# Reading a nanobody interface, one side chain at a time

An aspartate in a surface loop stands out at this site, because side chains from both CDR1 and CDR3 of the starting nanobody converge on it. It belongs to our target, a large polyvalent protein associated domain-containing protein, possibly represented here by a single domain.

Target sequence: MSNKKLRIVHYPQIGAKPFEVEAGNLQEARLLYNTLADYDLFHYENRIKPDYANTTVVEEWSEEDKEWVGWSDDKTGIDDINEYFEFIKEEER

Starting nanobody (VHH): QVQLVESGGGLVQAGGSLRLSCAASGFTFPILNMAWYRQAPGKEREWVAAIDVIYNHAKYADSVKGRFTISRDNAKNTVYLQMNSLKPEDTAVYYCYVRSLGKYWGQGTQVTVSA

This is the structural model for those sequences.
Amino acid sequence: MSNKKLRIVHYPQIGAKPFEVEAGNLQEARLLYNTLADYDLFHYENRIKPDYANTTVVEEWSEEDKEWVGWSDDKTGIDDINEYFEFIKEEER
Amino acid sequence: QVQLVESGGGLVQAGGSLRLSCAASGFTFPILNMAWYRQAPGKEREWVAAIDVIYNHAKYADSVKGRFTISRDNAKNTVYLQMNSLKPEDTAVYYCYVRSLGKYWGQGTQVTVSA
């Protein structure tokens, strides 16, 4: 059973200081990931801000390295949270 | 212009070794993850190994642990896969994968392991 610490990192623009928020599990990470990406898109589409180059990533805490590293599933190597949830959904069918 | 250039594939006898390389260039957003996948004829593409580009934290599929080593040259944005103790089951097209703002795939390099 994996007990990794997770966080979401949102880059509103390349080179900007990212917004960071911890997630308690992969389901929360997916929700936060999608919410931040959708909220950023909402701002762009409604002309609240002019930027279009943003990204949101999921990170996990590496006890070995004592650092946050990019999240990926240890069995499948999938590094995209939505792709991962689609993968496990297809396995349950 | 994003480019992934793979090399190092070939034909080798079981028990032999090969080293694959993938040189990445043209990225404007930082590279976040680099990995190797493989696809054998009639099978789904499967993950082999991945490396975090900041701390060089490596992960491996169970089928290759202890035999394969992923590594990276930070100065060249090049990822390597050292494949030792090769088996016929390792025969596949090996693909370089890079995660940045998007997901990028190389063209693939053939590895064939004969009995």
């Amino acid at each position: 059973m994996s007990n990794k610490k997770l966080r979401i990192v949102h880059y509103p623009q390349i080179g900007a200081k990212p917004f960071e928020v911890e997630a308690g599990n992969l389901q929360e990470a997916r929700l936060l990931y999608n919410t931040l990406a959708d909220y950023d898109l909402f701002h762009y589409e409604n002309r609240i801000k002019p930027d279009y180059a943003n990204t949101t990533v999921v990170e996990e805490w590496s006890e070995e390295d004592k650092e946050w590293v990019g999240w990926s599933d240890d069995k499948t190597g999938i590094d995209d949270i939505n792709e991962y949830f689609e993968f496990i959904k297809e396995e349950e069918r | 212009q994003v480019q992934l250039v793979e090399s190092g594939g070939g034909l080798v006898q079981a028990g032999g070794s090969l080293r694959l390389s993938c040189a990445a260039s043209g990225f404007t957003f930082p590279i976040l993850n680099m990995a190797w996948y493989r696809q054998a004829p009639g099978k789904e593409r499967e993950w082999v190994a991945a490396i975090d580009v900041i701390y060089n934290h490596a992960k491996y599929a169970d089928s290759v642990k202890g035999r394969f080593t992923i590594s990276r040259d930070n100065a060249k944005n090049t990822v390597y896969l050292q494949m030792n103790s090769l088996k016929p089951e390792d025969t596949a097209v090996y693909y370089c994968y890079v995660r940045s703002l998007g997901k990028y795939w190389g063209q693939g390099t053939q590895v064939t392991v004969s009995a």

Numbering runs sequentially along each chain and follows no antibody scheme. Every structure and binding outcome here is a prediction, with no experimental measurement behind it.

The aspartate is target D79, and it meets binder N33, Y97 and R99. Elsewhere, CDR2 faces an acidic stretch that includes target E60, D65 and E67, while framework residue W47 rests against target T76 and G77. Each candidate carries substitutions in the binder and is compared with the running best, initially the starting design.

## 1. Position 101

The thing to know about L to G at position 101 is that it leaves the predicted interaction essentially alone. This CDR3 leucine only grazes target N54, and glycine makes no lasting contact. The side chain seems to contribute little, and the starting design stays.

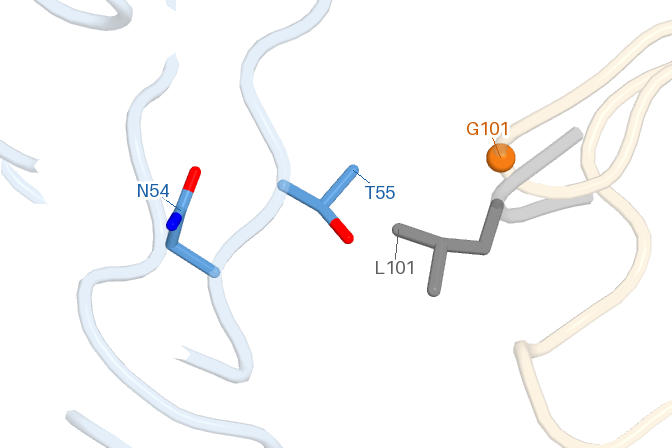
L to G at position 101 beside target N54 and T55, with the old side chain gray, the new one orange and target residues blue. Here and below, any dashes link polar atoms that lie close in one sampled model; only those that persist from model to model count as bonds in the text.

## 2. Position 101

Per the model, binding after L to A at position 101 moves neither up nor down. A faint touch on target N54 gives way to an equally faint one on T55. Such marginal contacts appear interchangeable, and alanine is not kept.

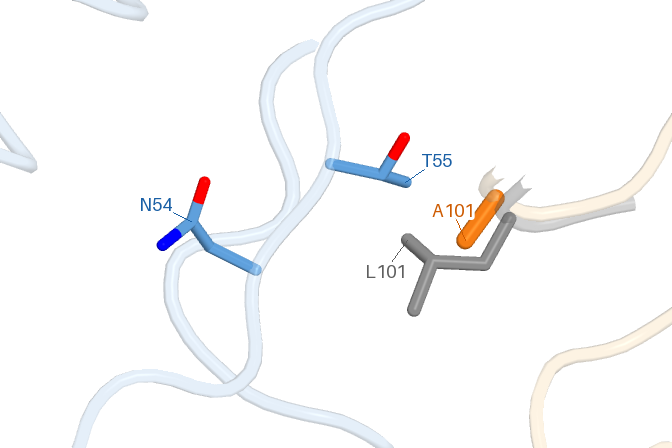
L to A at position 101, with target N54 and T55.

## 3. Position 103

According to the structural model, K to Y at position 103 leaves binding about where it was. The CDR3 lysine forms salt bridges with target D80 and E83. Tyrosine gives these up, but still lies against D80 and hydrogen-bonds to it.

Other binder residues adjust. R99 loses its salt bridge and packing with target D79 while gaining hydrogen bonds to target T55 and the T56 backbone, and F29 reaches target Y11. Gains and losses plausibly cancel. Lysine stays.

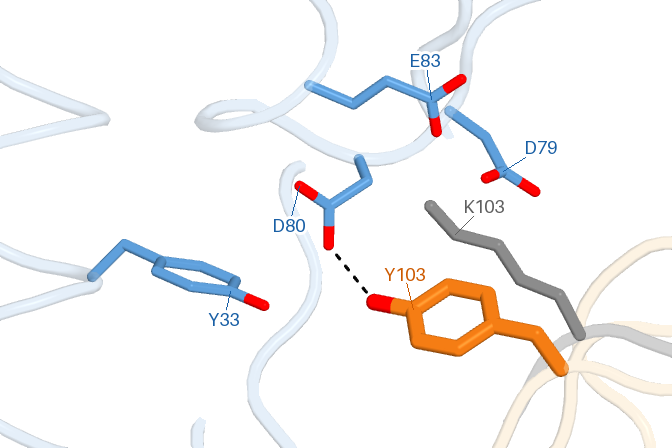
K to Y at position 103, with target Y33, D79, D80 and E83.

## 4. Positions 59, 97 and 101

Combining K to F at position 59, Y to F at position 97 and L to Y at position 101 places the candidate far below the running best in predicted binding. No reliable pose emerges, so we can reason only from the old contacts.

Binder K59, in CDR2, forms salt bridges with target E60 and D74 and hydrogen-bonds to S72, despite the like charge of target K4 nearby. Binder Y97, in CDR3, hydrogen-bonds to target D79. Phenylalanine can supply neither the charge nor the hydroxyl. Either loss could matter, but we cannot divide the blame, and the whole set is dropped.

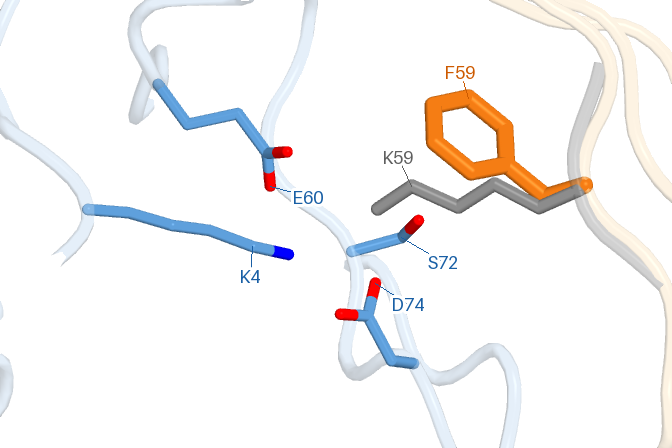
K to F at position 59, laid onto the earlier pose, with target K4, E60, S72 and D74.

## 5. Positions 56, 99 and 101

Together, N to D at position 56, R to K at position 99 and L to N at position 101 have no appreciable effect on predicted binding. Position 56, in CDR2, has no stable contact either way, and position 101 loses only its graze of target N54. Lysine at 99 preserves arginine's packing on target D79 and its backbone hydrogen bond, though not the salt bridge. That bridge may be dispensable in this setting. Nothing is carried forward.

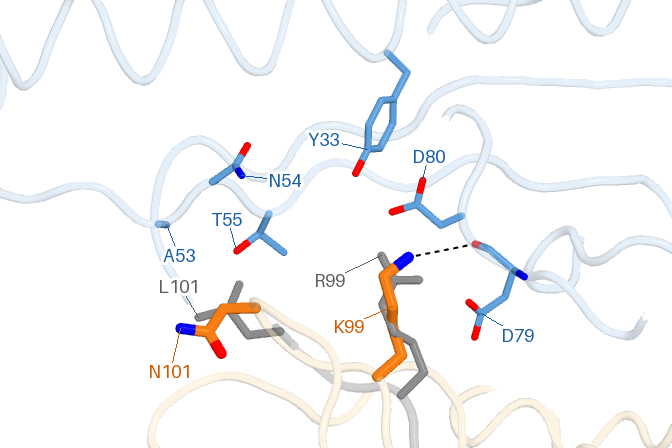
R to K at position 99 and L to N at position 101, with target A53, N54, T55, D79 and D80.

## 6. Position 57

With H to R at position 57, the complex is predicted to bind far less tightly than the running best, and no dependable pose is found. The CDR2 histidine sits against target D65 and hydrogen-bonds to it. Arginine looks attractive beside so many acids, but its long, flexible chain may be unable to reproduce the fit of a compact ring. Histidine stays.

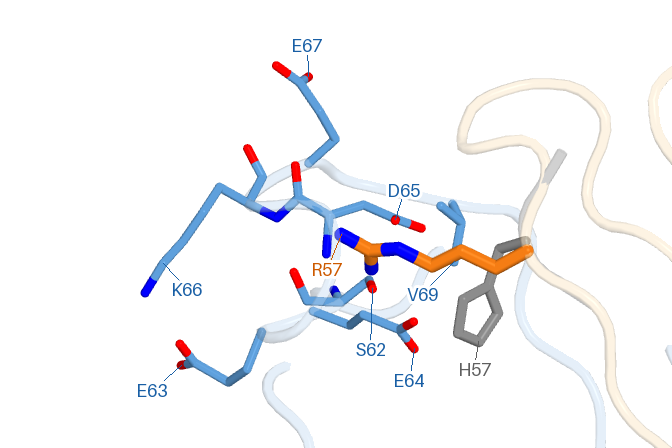
H to R at position 57, laid onto the earlier pose, with target S62, E64, D65, E67 and V69.

## 7. Position 30

The thing to know about P to W at position 30 is that it strengthens the predicted interaction. Proline in this CDR1 position makes no lasting contact, whereas tryptophan settles against target Y11, I14 and T55. A broad indole ring suits these aromatic and aliphatic surfaces, and covering them probably explains the gain.

CDR2 also shifts: binder Y55 gains a hydrogen bond to target E59 and contact with V69, which binder D52 leaves. This candidate becomes the running best.

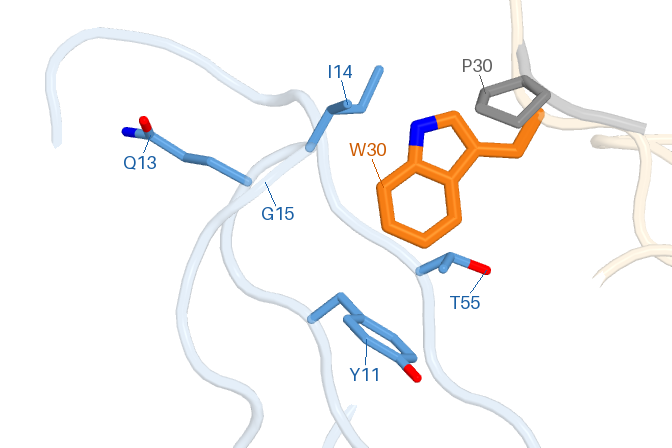
P to W at position 30, with the old binder laid onto the new pose near target Y11, I14 and T55.

## 8. Positions 29, 55 and 97

Per the model, binding after F to G at position 29, Y to L at position 55 and Y to W at position 97 moves sharply downward, leaving the pose uncertain. In the running best, binder F29 covers target A53, N54 and T55. Binder Y55 hydrogen-bonds to target E59 and lies along E67, W68 and V69, while binder Y97 engages target D79.

Glycine removes a packing surface, leucine removes a polar tip, and tryptophan changes both bulk and donor position. Any of these could contribute, and none is kept.

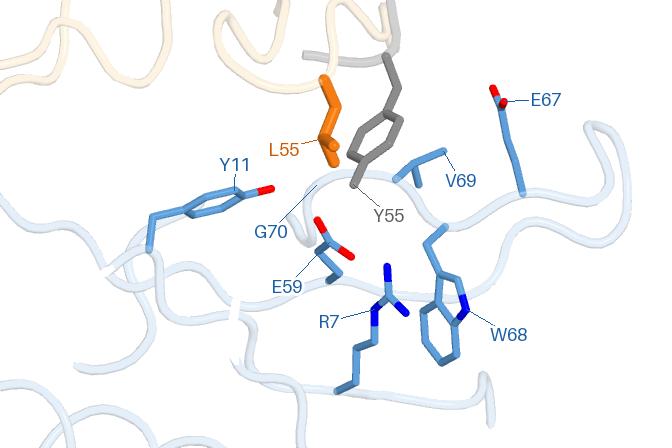
Y to L at position 55, with target R7, Y11, E59, E67, W68 and V69.

## 9. Position 97

According to the structural model, Y to E at position 97 greatly decreases binding, with no trustworthy pose remaining. Tyrosine offers target D79 a hydrogen bond and a ring to lie against. Glutamate removes both and would bring negative charge toward an aspartate, a likely source of repulsion. Tyrosine stays, and this time its loss is tested in isolation.

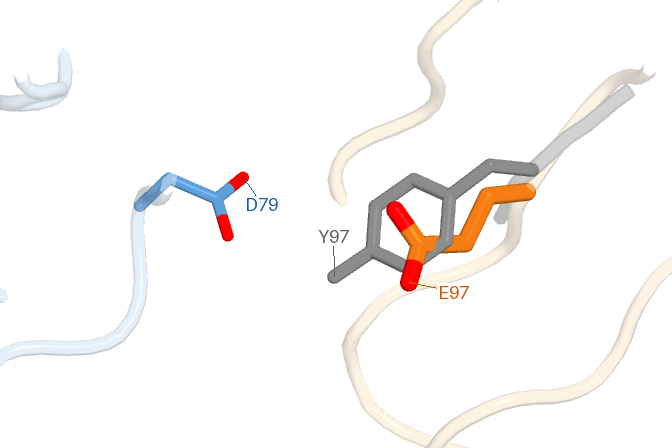
Y to E at position 97, with target D79.

## 10. Position 57

H to Q at position 57 places the candidate far below the running best in computed binding, without a convincing pose. Histidine now rests on target V69 while hydrogen-bonding to D65. Glutamine can also donate hydrogen bonds, yet it fares as poorly as arginine. We infer that the ring's shape matters along with its polarity, and histidine remains.

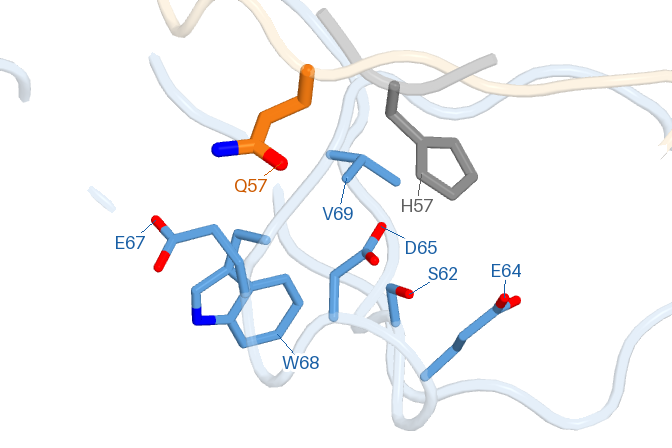
H to Q at position 57, with target S62, D65, E67 and V69.

## 11. Position 55

Y to R at position 55 improves predicted binding. Arginine keeps the packing along target E67, W68 and V69, exchanges the hydrogen bond to E59 for a salt bridge, and adds a hydrogen bond to the W68 backbone. Binder F29 also gains contact with target I14, and binder D52 with target V69.

Arginine seems to suit this strand surface because its stem can lie flat while its charged tip reaches an acid. That apparently outweighs the nearby positive charge of target R7. The candidate becomes the running best.

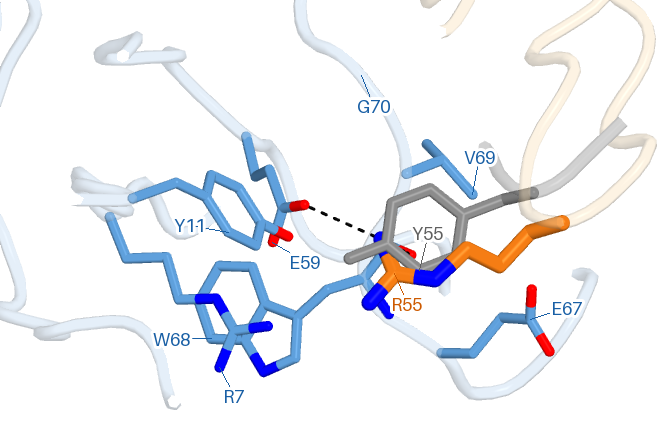
Y to R at position 55, with target R7, E59, E67, W68 and V69.

## 12. Position 55

With R to W at position 55, the complex is expected to bind much less tightly than the running best. Tryptophan still touches target E67 and V69, but loses the E59 salt bridge and both the packing and backbone hydrogen bond with W68. Aromatic bulk appears to be a poor replacement for those polar links, so arginine stays.

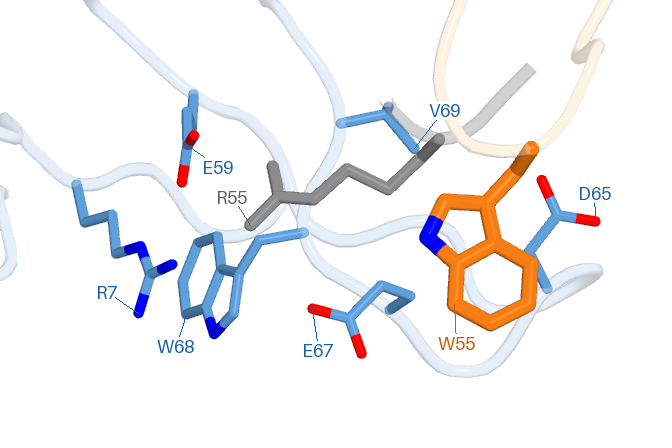
R to W at position 55, with target R7, E59, E67, W68 and V69.

## 13. Position 56

The thing to know about N to D at position 56 is that predicted binding hardly changes. Neither side chain engages the target, which probably explains why an extra negative charge is tolerated against this acidic site. The running best stands.

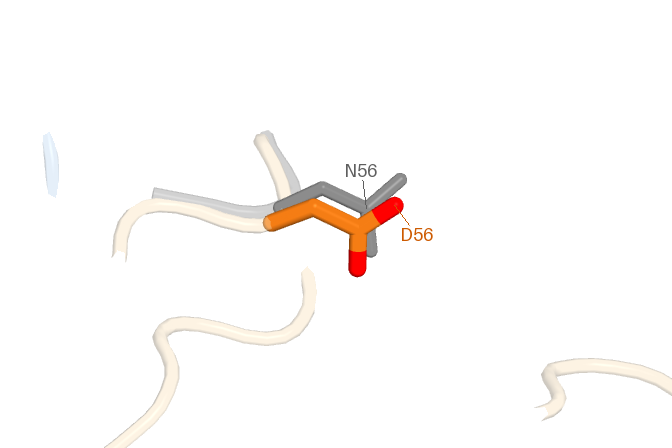
N to D at position 56, with no target residue close enough to draw.

## 14. Positions 52, 57 and 101

Per the model, binding after D to Y at position 52, H to P at position 57 and L to Y at position 101 moves steeply downward. In CDR2, tyrosine at 52 keeps contact with target V69, packs against E59 and G70, and hydrogen-bonds to E59, but loses aspartate's bond to the G70 backbone. Proline at 57 retains target V69 and loses the hydrogen bond to D65. Tyrosine at 101 makes no stable contact, and binder F29 leaves target I14.

Earlier results make the missing histidine a reasonable suspect, though this combination cannot establish that. The candidate is set aside.

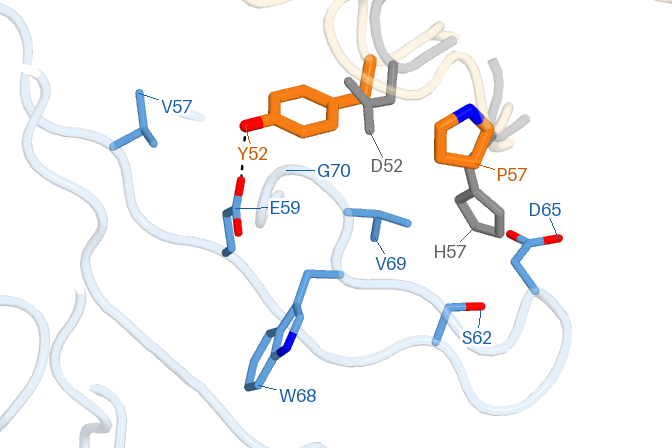
D to Y at position 52 and H to P at position 57, with target E59, D65, V69 and G70.

## 15. Position 58

According to the structural model, A to T at position 58 leaves binding largely unaffected. Neither residue at this CDR2 position holds a contact with the target. Binder F29 loses target I14 at no evident cost, and the running best is unchanged.

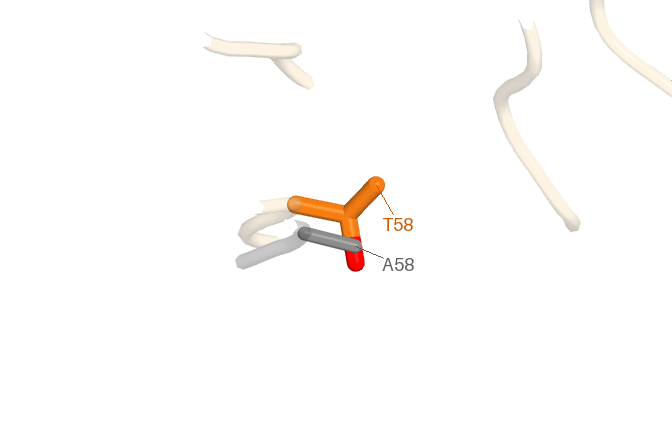
A to T at position 58, with no target residue close enough to draw.

## 16. Positions 28, 58 and 101

Combining T to M at position 28, A to T at position 58 and L to N at position 101 places the candidate above the running best in predicted binding. Positions 28, in CDR1, and 58 have no lasting target contact before or after. Asparagine at 101 brushes target N54 and T55, just as leucine does.

The visible gain is indirect, as binder W30 now also lies against target N54. The contacts do not reveal which substitution is responsible. Threonine at 58 does little alone, and the others are not tested singly. All are carried into the new running best.

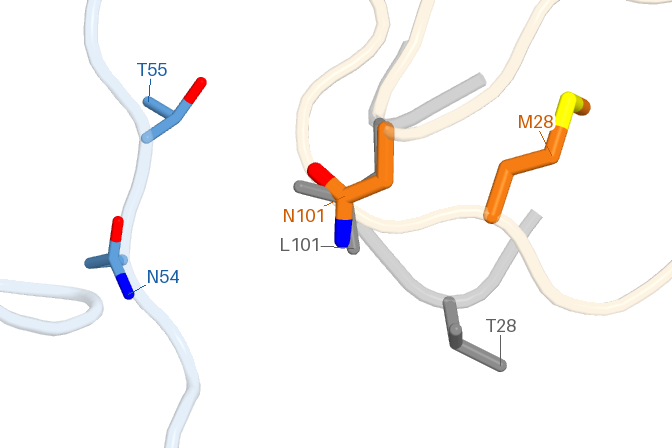
L to N at position 101 and T to M at position 28, with target N54 and T55.

## 17. Position 55

R to Y at position 55 weakens predicted binding. Tyrosine lies along target E67, W68 and V69 and hydrogen-bonds to E67, while binder W30 gains a bond to the target A53 backbone. These apparently fail to repay the loss of arginine's salt bridge with target E59 and its hydrogen bond to the W68 backbone. The preference for arginine holds in this background too, and it stays.

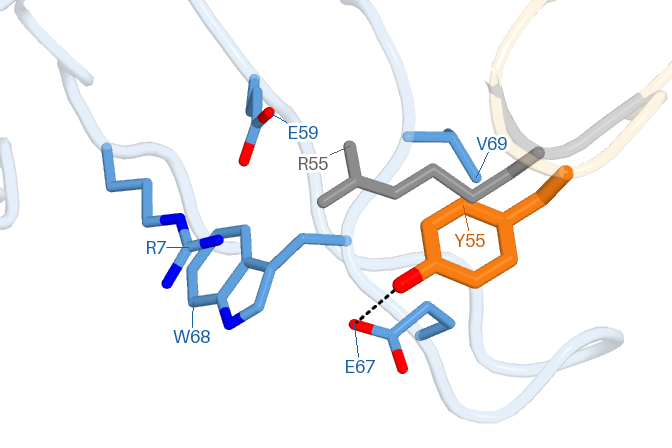
R to Y at position 55, with target R7, E59, E67, W68 and V69.

## 18. Position 33

With N to S at position 33, the complex is predicted to bind far less tightly than the running best. Both residues at this CDR1 position hydrogen-bond to target D79, and the only contact lost is between binder W30 and target N54. The contacts do not explain so large a drop. Perhaps the shorter serine alters the geometry around D79. Asparagine stays.

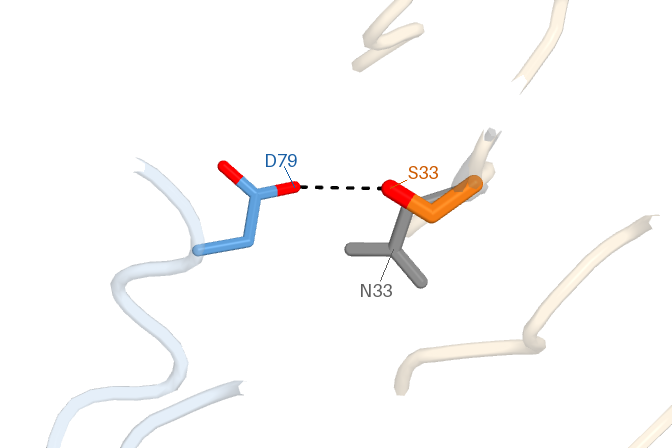
N to S at position 33, with target D79.

## 19. Position 56

The thing to know about N to D at position 56 in this background is that it again leaves the predicted interaction about the same. Neither residue makes a stable target contact, and the substitution is not kept.

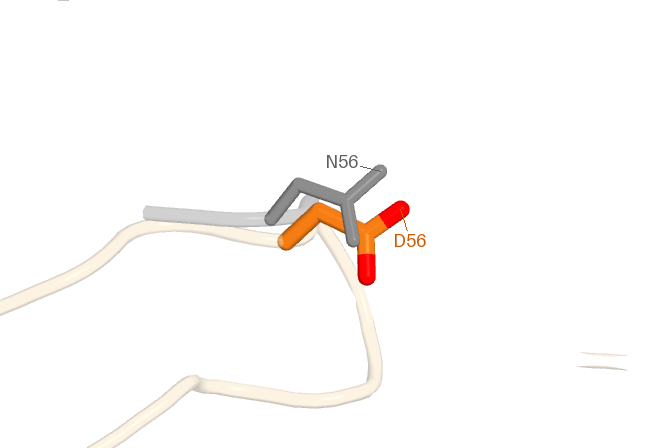
N to D at position 56, with no target residue near enough to show.

## What this target wants from a binder

The best design overall is candidate 16, which differs from the start at binder M28, W30, R55, T58 and N101. Its predicted binding is far better than that of the starting design, although the modelled interface is only moderately confident.

Final nanobody: QVQLVESGGGLVQAGGSLRLSCAASGFMFWILNMAWYRQAPGKEREWVAAIDVIRNHTKYADSVKGRFTISRDNAKNTVYLQMNSLKPEDTAVYYCYVRSNGKYWGQGTQVTVSA

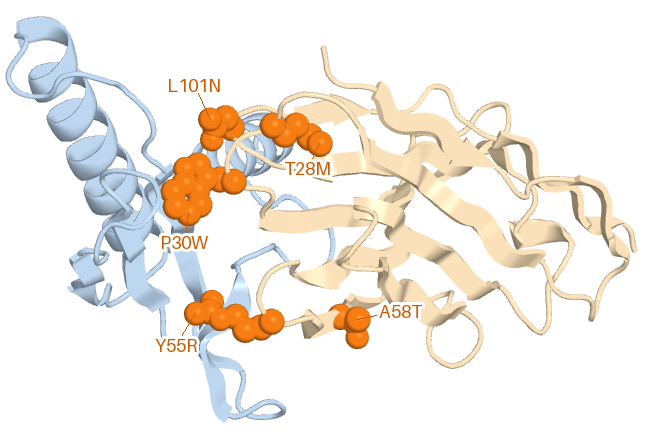
The final complex, with the target pale blue, the binder pale orange and side chains that differ from the start as orange spheres.

In CDR1, the predictions favor a broad aromatic side chain at position 30, where tryptophan covers target Y11, I14, N54 and T55. In CDR2, they favor arginine at 55, reaching target E59 and the W68 backbone, and histidine at 57, fitted against target D65 and V69. Around target D79, they favor keeping the hydrogen-bond donors at binder N33 and Y97.

Binder K59, which pairs with target E60 and D74, is prudent to keep, although it is never changed alone. Binder R99 and K103 complement the acids at target D79, D80 and E83, but show some tolerance of substitution. Positions 56, 58 and 101 make little contact and appear more permissive.

The predictions argue against an acid at binder position 97, aromatic replacements for arginine at 55, serine at 33 and every tested replacement for histidine at 57. Even on this acidic surface, positive charge appears to help only where the side chain also fits.